User: The target is the phosphocarrier protein HPr from Kurthia.

Target sequence: MVSKAYTITAKEGLHARPCSLIVTEAMKYTADLSLAYNESEKNLKSIMAIMALGVPHNATIEIRANGADEEAALEAINAIIYAEKLAQ

Starting nanobody, numbered sequentially: QVQLQESGGGSVQAGGSLRLSCVASGSISGIVLMDWYRQAPGKQRELVAGIWIFGITIYGDFVKGRFTISRDNAKNTVYLQMDSLKPEDTAVYYCAAQKDSPDGSATRYWGHGTQVTVSS

Predicted complex (target, then binder):
Amino acid sequence: MVSKAYTITAKEGLHARPCSLIVTEAMKYTADLSLAYNESEKNLKSIMAIMALGVPHNATIEIRANGADEEAALEAINAIIYAEKLAQ
Amino acid sequence: QVQLQESGGGSVQAGGSLRLSCVASGSISGIVLMDWYRQAPGKQRELVAGIWIFGITIYGDFVKGRFTISRDNAKNTVYLQMDSLKPEDTAVYYCAAQKDSPDGSATRYWGHGTQVTVSS
């Protein structure tokens, strides 16, 4: 398992557009992918689950990957988070 | 169960256009995404375009504005307008859908594919 924590600096938090980009990328990998926030951990391949977390501006999240392609998956999600300026 | 039926594939010359359609039927409640993938011989399947329930569209990098995805909710149909076609666009194009359940699980459904052939 690999993981990385982020502080969400995007002013709107993880709203529908950033969630859509992240979930679309996550679906390309076979690893179990999850987003942890406030003691909740949700399937990163389900947009309804991720949107329901309501991750706001200044929240701390952790992306977790576990599986054969876990490092590639985490690297790809990490790239989207920074390209979309969701965290610093 | 969700059934997906593609149509509109065929052969065109480079620079031409095709419009693909995909009709969803069956238990379609809870579909959050309908998308198109393609696979050429000897290559991995790759995302072409997707349209999320919120109206957000996603395109593969190679599309570069040449393709447009749209949805007709009344007909449970998505369309892929493909313009400025190139020989490298030759592939089998698959419609897919994702259905999310309230418990956070996600299920993918796949069509049988439609052939697109672009000749020089």

Model: All structures and effects on binding here are computed rather than measured, so they may be mistaken.

User: The first step is R108G, with the starting nanobody as the template. R108, in its CDR3 loop, only grazes the target's M27. What happens?

Model: The variant is expected to be a much weaker binder. G108 makes no lasting contact, and the binder's W52 loses the target's M27 while its I58 picks up S20. Losing so light a touch hardly explains this; the arginine may help support the loop.

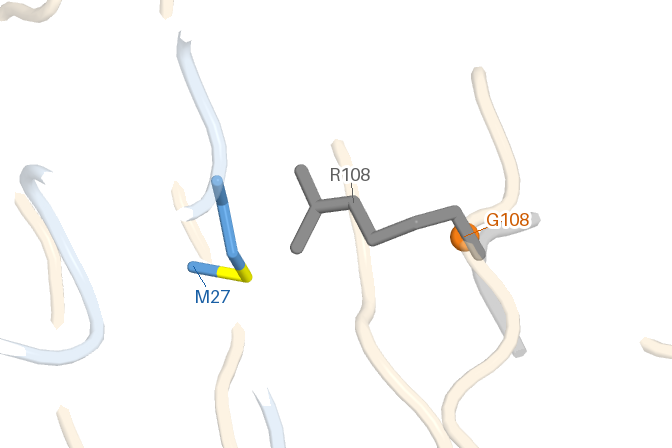
R108G near the target's M27, with the old side chain gray, the new one orange and target residues blue. Here and below, any dashes link polar atoms that lie close in one sampled model; the discussion ignores those that don't recur across predictions.

User: What about I56N in CDR2? The isoleucine rests against the target's A16, R17 and S20.

Model: This swap is expected to give a weaker binder. N56 hydrogen-bonds to S20 but gives up the packing, and the binder's I58 loses the target's L21. The polar bond probably cannot replace the nonpolar cover over this helix.

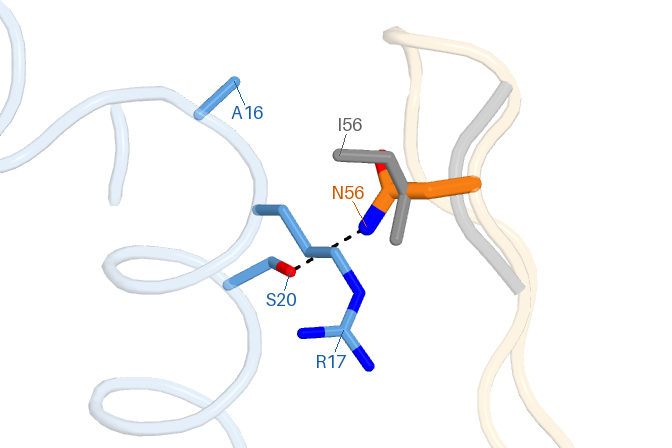
I56N with the target's A16, R17 and S20.

User: In CDR3, A106 sits against the target's S46. How does A106G fare?

Model: A weaker binder is expected. G106 has no stable contact, and the binder's Q98 loses its hydrogen bond to the backbone of the target's K45. Glycine removes a methyl group and adds flexibility, which may loosen the loop.

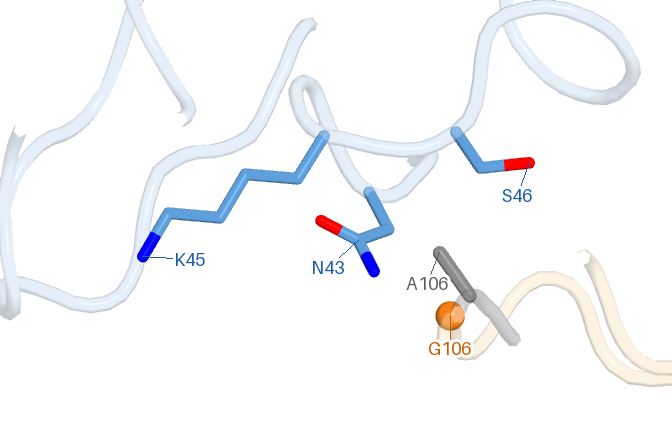
A106G with the target's N43, K45 and S46.

User: Does R108I change anything? It replaces the arginine that brushes the target's M27.

Model: Yes, the design is expected to be a much weaker binder. The prediction finds no reliable placement on the target, so there are no new contacts to read. With both glycine and isoleucine faring badly, arginine's length or charge may matter.

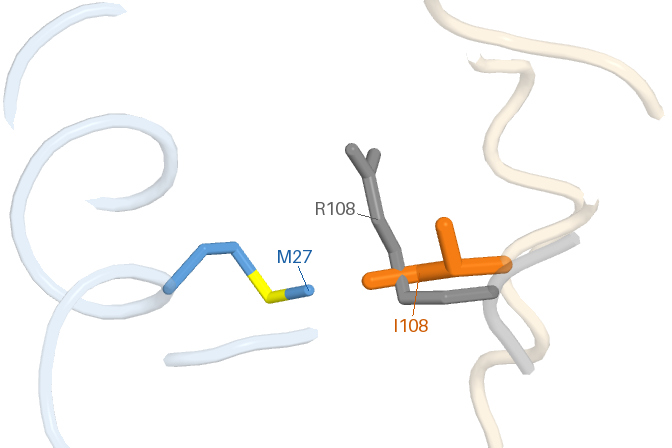
R108I beside the target's M27.

User: W52 in CDR2 lies across the target's S20, V23, T24, M27 and I47, and hydrogen-bonds to T24. What does W52F do?

Model: It is expected to be about as strong a binder as the template, which stays unchanged. F52 retains only S20 and I47, and has no ring nitrogen for the hydrogen bond. The contacts don't explain why this costs so little, though an aromatic ring at that spot may be enough.

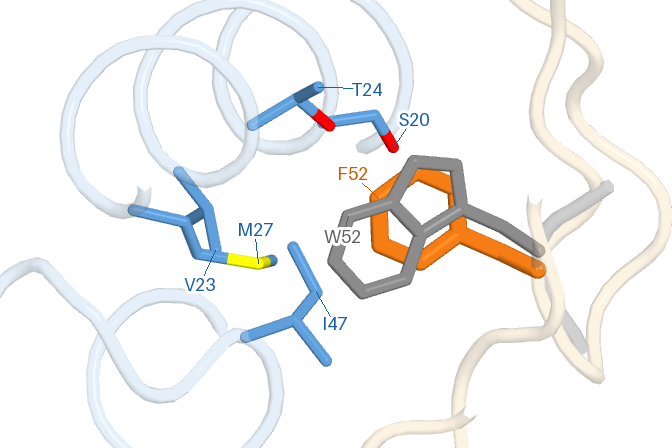
W52F among the target's S20, V23, T24, M27 and I47.

User: And L33F in CDR1, where the leucine leans on the target's M27?

Model: This one is expected to be a stronger binder, so F33 joins the template. It contacts the same M27. Methionine's flexible, sulfur-containing side chain often sits well against aromatic rings, and the broader face probably fits it more snugly.

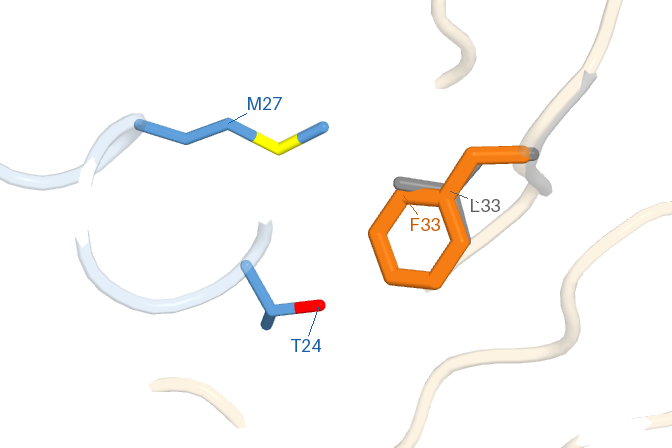
L33F with the target's T24 and M27.

User: Next is I56P, replacing the isoleucine that covers the target's A16, R17 and S20.

Model: The result is expected to be a much weaker binder, with no dependable binding arrangement. Proline restricts the backbone and lacks an amide hydrogen, so it may distort CDR2 as well as removing the isoleucine's packing.

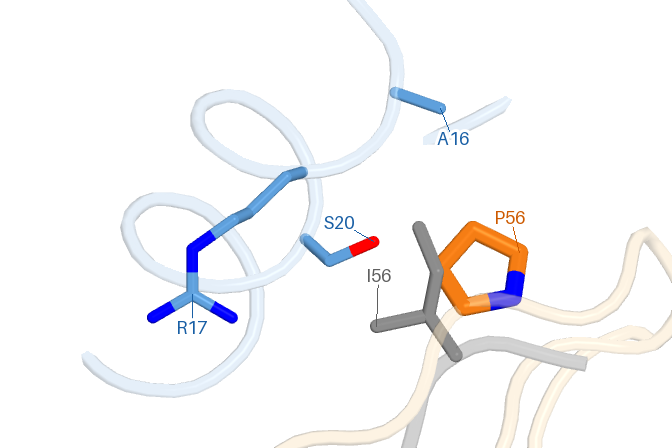
I56P near the target's A16, R17 and S20.

User: The template's F33 lies against the target's M27. What comes of F33D?

Model: A much weaker binder is expected, and the complex cannot be modelled with confidence. Aspartate is short and charged, and burying it against methionine would probably strip away water without offering a polar partner.

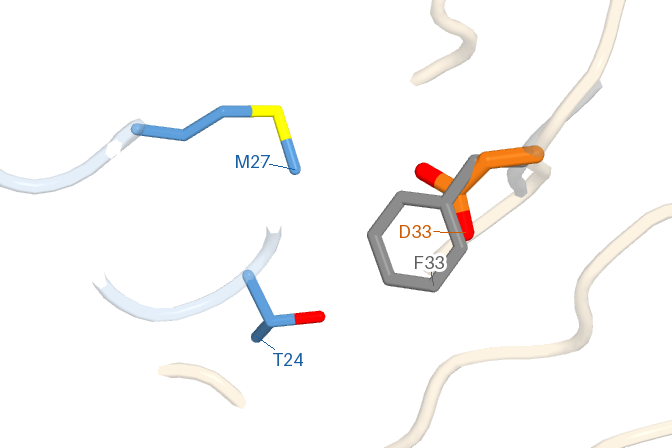
F33D near the target's T24 and M27.

User: D100 in CDR3 touches the target's S46 and M48, and hydrogen-bonds to S46 and the backbone of I47. How about D100S?

Model: Expect a binder of similar strength, leaving the template as it is. S100 bonds to S46 and the backbones of I47 and M48, and still touches M48; the binder's R108 also settles against the target's M27. These residues begin a helix, where exposed backbone amides welcome an oxygen acceptor. A hydroxyl appears to serve, so negative charge may not be essential.

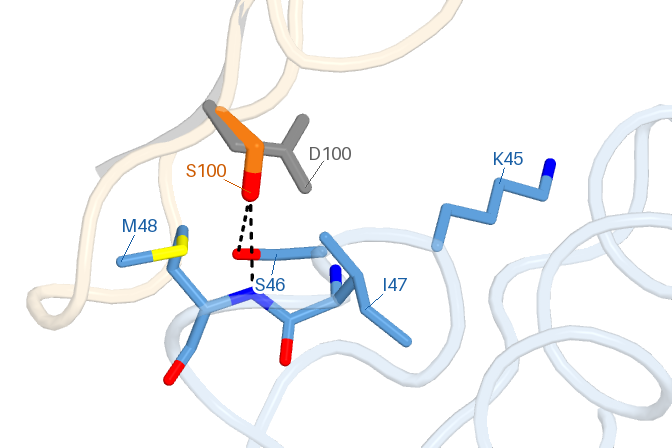
D100S with the target's K45, S46, I47 and M48.

User: What if F33, the ring on the target's M27, is changed by F33W?

Model: That design is expected to be a much weaker binder. W33 still meets M27, but CDR2 loses contacts: W52 with the target's S20, F54 with I47, and I56 with A16. The binder's I58 gains the target's K28. The larger ring probably overfills the space and nudges the nanobody out of position.

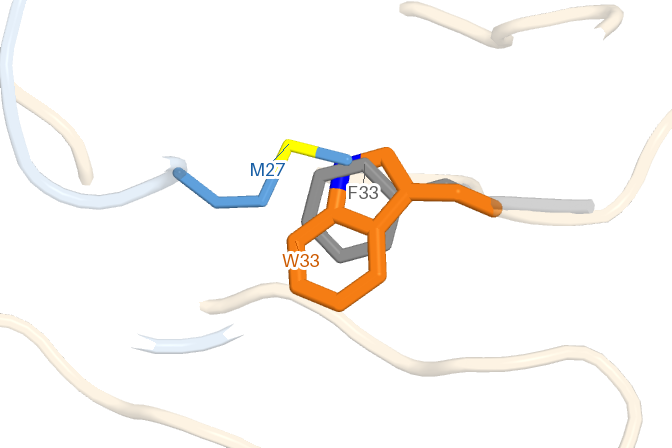
F33W at the target's M27, with the old binder laid onto the new pose.

User: Now R108I is made on the template carrying F33. The arginine still just skims the target's M27.

Model: Once more it is expected to be a much weaker binder, without a trustworthy docked position. F33 does not make up for the missing arginine, whose importance the contacts leave unexplained.

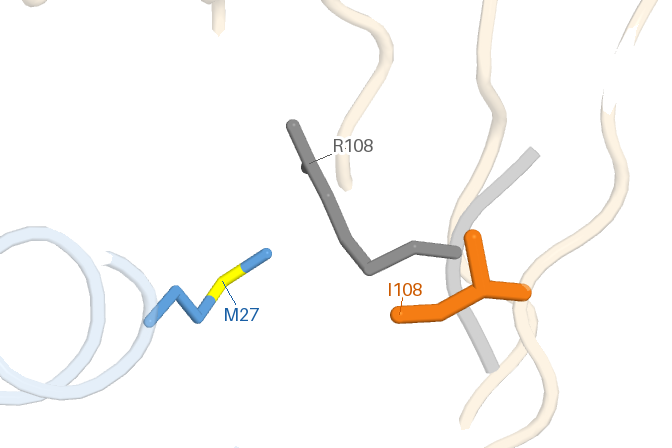
R108I in the F33 template, near the target's M27.

User: I56Y puts an aromatic ring where isoleucine meets the target's A16, R17 and S20. What is the outlook?

Model: The swap is expected to make a weaker binder. Y56 keeps A16 and R17 but loses S20. A long, flat side chain may follow this helix surface less closely than a compact, branched one.

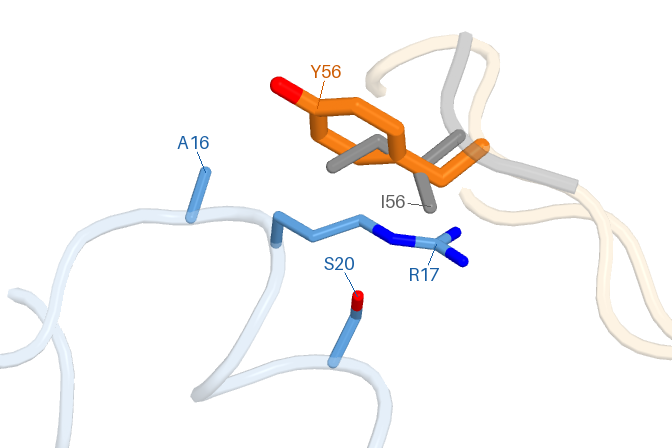
I56Y with the target's A16, R17 and S20.

User: In CDR2, F54 contacts the target's A16 and I47. What follows from F54I?

Model: With isoleucine there, it is expected to be a weaker binder. I54 only brushes A16 and no longer meets I47. Although still hydrophobic, it probably lacks the reach of the ring.

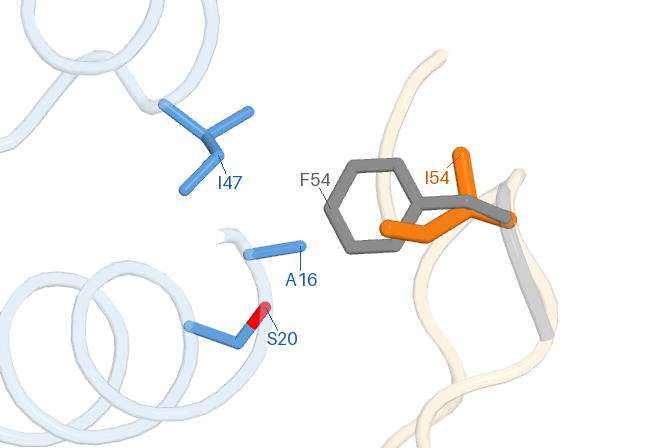
F54I with the target's A16, S20 and I47.

User: Then there is D100E. The aspartate lies against the target's S46 and M48, bonding to S46 and the backbone of I47.

Model: A stronger binder is expected, and E100 enters the template alongside F33. It keeps those contacts and also bonds to the backbone of M48, while the binder's A106 eases away from the target's S46. Serine made the same bonds without a gain, so the benefit may come from how the longer side chain positions its carboxylate at the start of the helix.

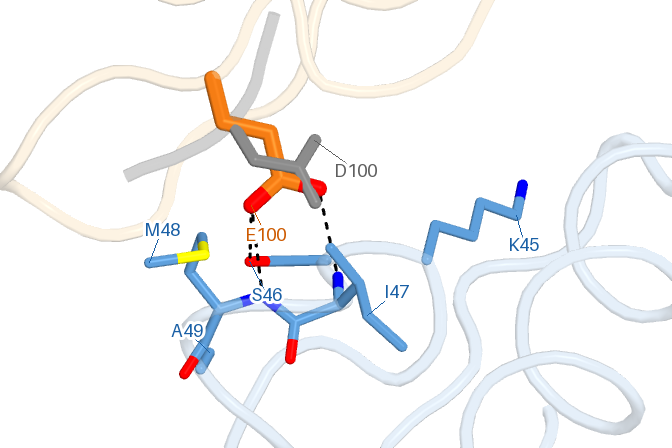
D100E with the target's K45, S46, I47, M48 and A49.

User: In this template, A106 makes only glancing contact with the target's N43 and K45. What does A106P do?

Model: It is expected to be neither a stronger nor a weaker binder, so the template keeps alanine. P106 nestles against K45 and S46. Given the earlier glycine result, this position may simply need a small side chain that limits the loop's flexibility.

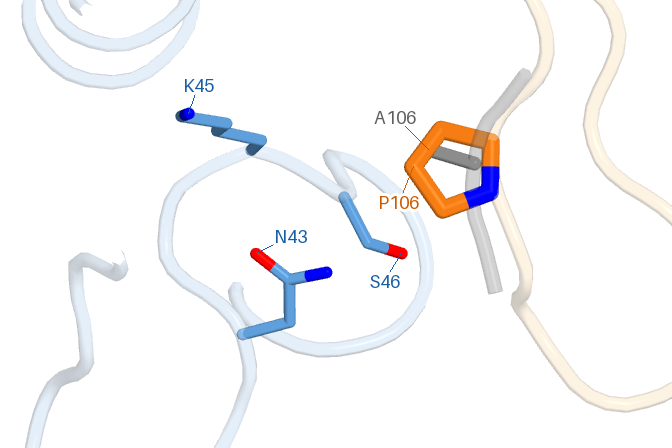
A106P with the target's N43, K45 and S46.

User: F54 now rests on the target's I47. How does F54L compare?

Model: The leucine variant is expected to be a weaker binder. L54 loses I47 and just grazes the target's A16, much as isoleucine did. Both results suggest that the ring is needed to reach I47.

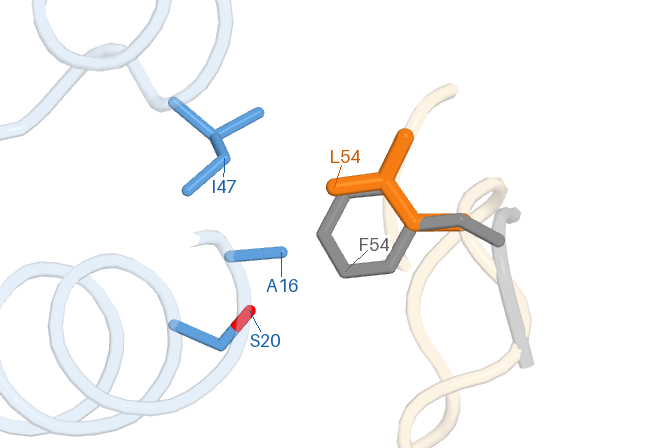
F54L with the target's A16, S20 and I47.

User: What about I56F, at the isoleucine lying over the target's A16, R17 and S20?

Model: Here a weaker binder is expected. F56 holds R17 and S20 and gains L21, but leaves A16. Like tyrosine, it covers only part of the original patch, which suggests that shape matters as well as hydrophobicity.

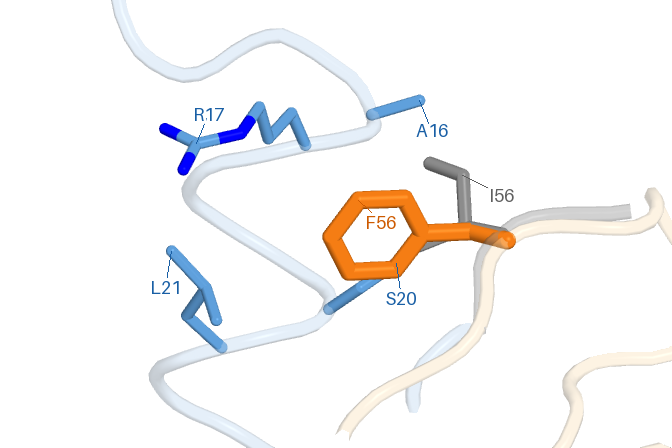
I56F with the target's A16, R17, S20 and L21.

User: And I56K, replacing that same isoleucine against the target's A16, R17 and S20?

Model: It is expected to be a much weaker binder. K56 touches only A16, and the nanobody shifts. Its V32 loses the target's I47, W52 loses S20, and F33 moves from M27 to S20, while its framework residue Y37 meets T24 and hydrogen-bonds to it. Repulsion between the lysine and the target's R17 may contribute.

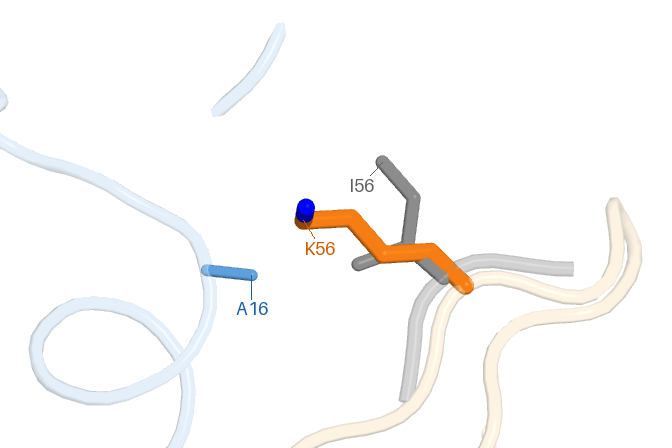
I56K at the target's A16, with the old binder laid onto the new pose.

User: Which design comes out best overall?

Model: The template carrying L33F+D100E. It is expected to be a much stronger binder than the starting nanobody, and its interface is modelled with confidence.

Final sequence: QVQLQESGGGSVQAGGSLRLSCVASGSISGIVFMDWYRQAPGKQRELVAGIWIFGITIYGDFVKGRFTISRDNAKNTVYLQMDSLKPEDTAVYYCAAQKESPDGSATRYWGHGTQVTVSS

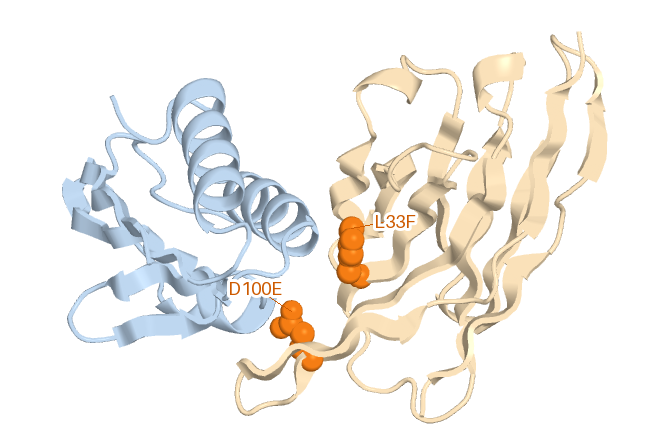
The whole final complex, with the target pale blue, the binder pale orange and the side chains changed by L33F+D100E as orange spheres.

User: So what does this target want from a binder?

Model: The predictions favor close nonpolar packing along the target's helix from A16 to K28 and around I47. At binder position 33, against T24 and M27, they favor phenylalanine: leucine does less well, and tryptophan and aspartate far worse. They favor phenylalanine at 54 to reach I47, and compact, branched isoleucine at 56 over A16, R17 and S20. Position 52 accepts tryptophan or phenylalanine. The binder's V32, L47, I58 and Q98 also contact the target, but no swap tests them.

They also favor a hydrogen-bond acceptor at binder position 100, facing the target's S46 and the backbone of I47 and M48, with glutamate the best of those tried. Alanine or proline suits 106, and arginine is best kept at 108 despite its slight contact. The predictions argue against glycine at 106 or 108, isoleucine at 108, aliphatic replacements at 54, and polar, aromatic or proline side chains at 56.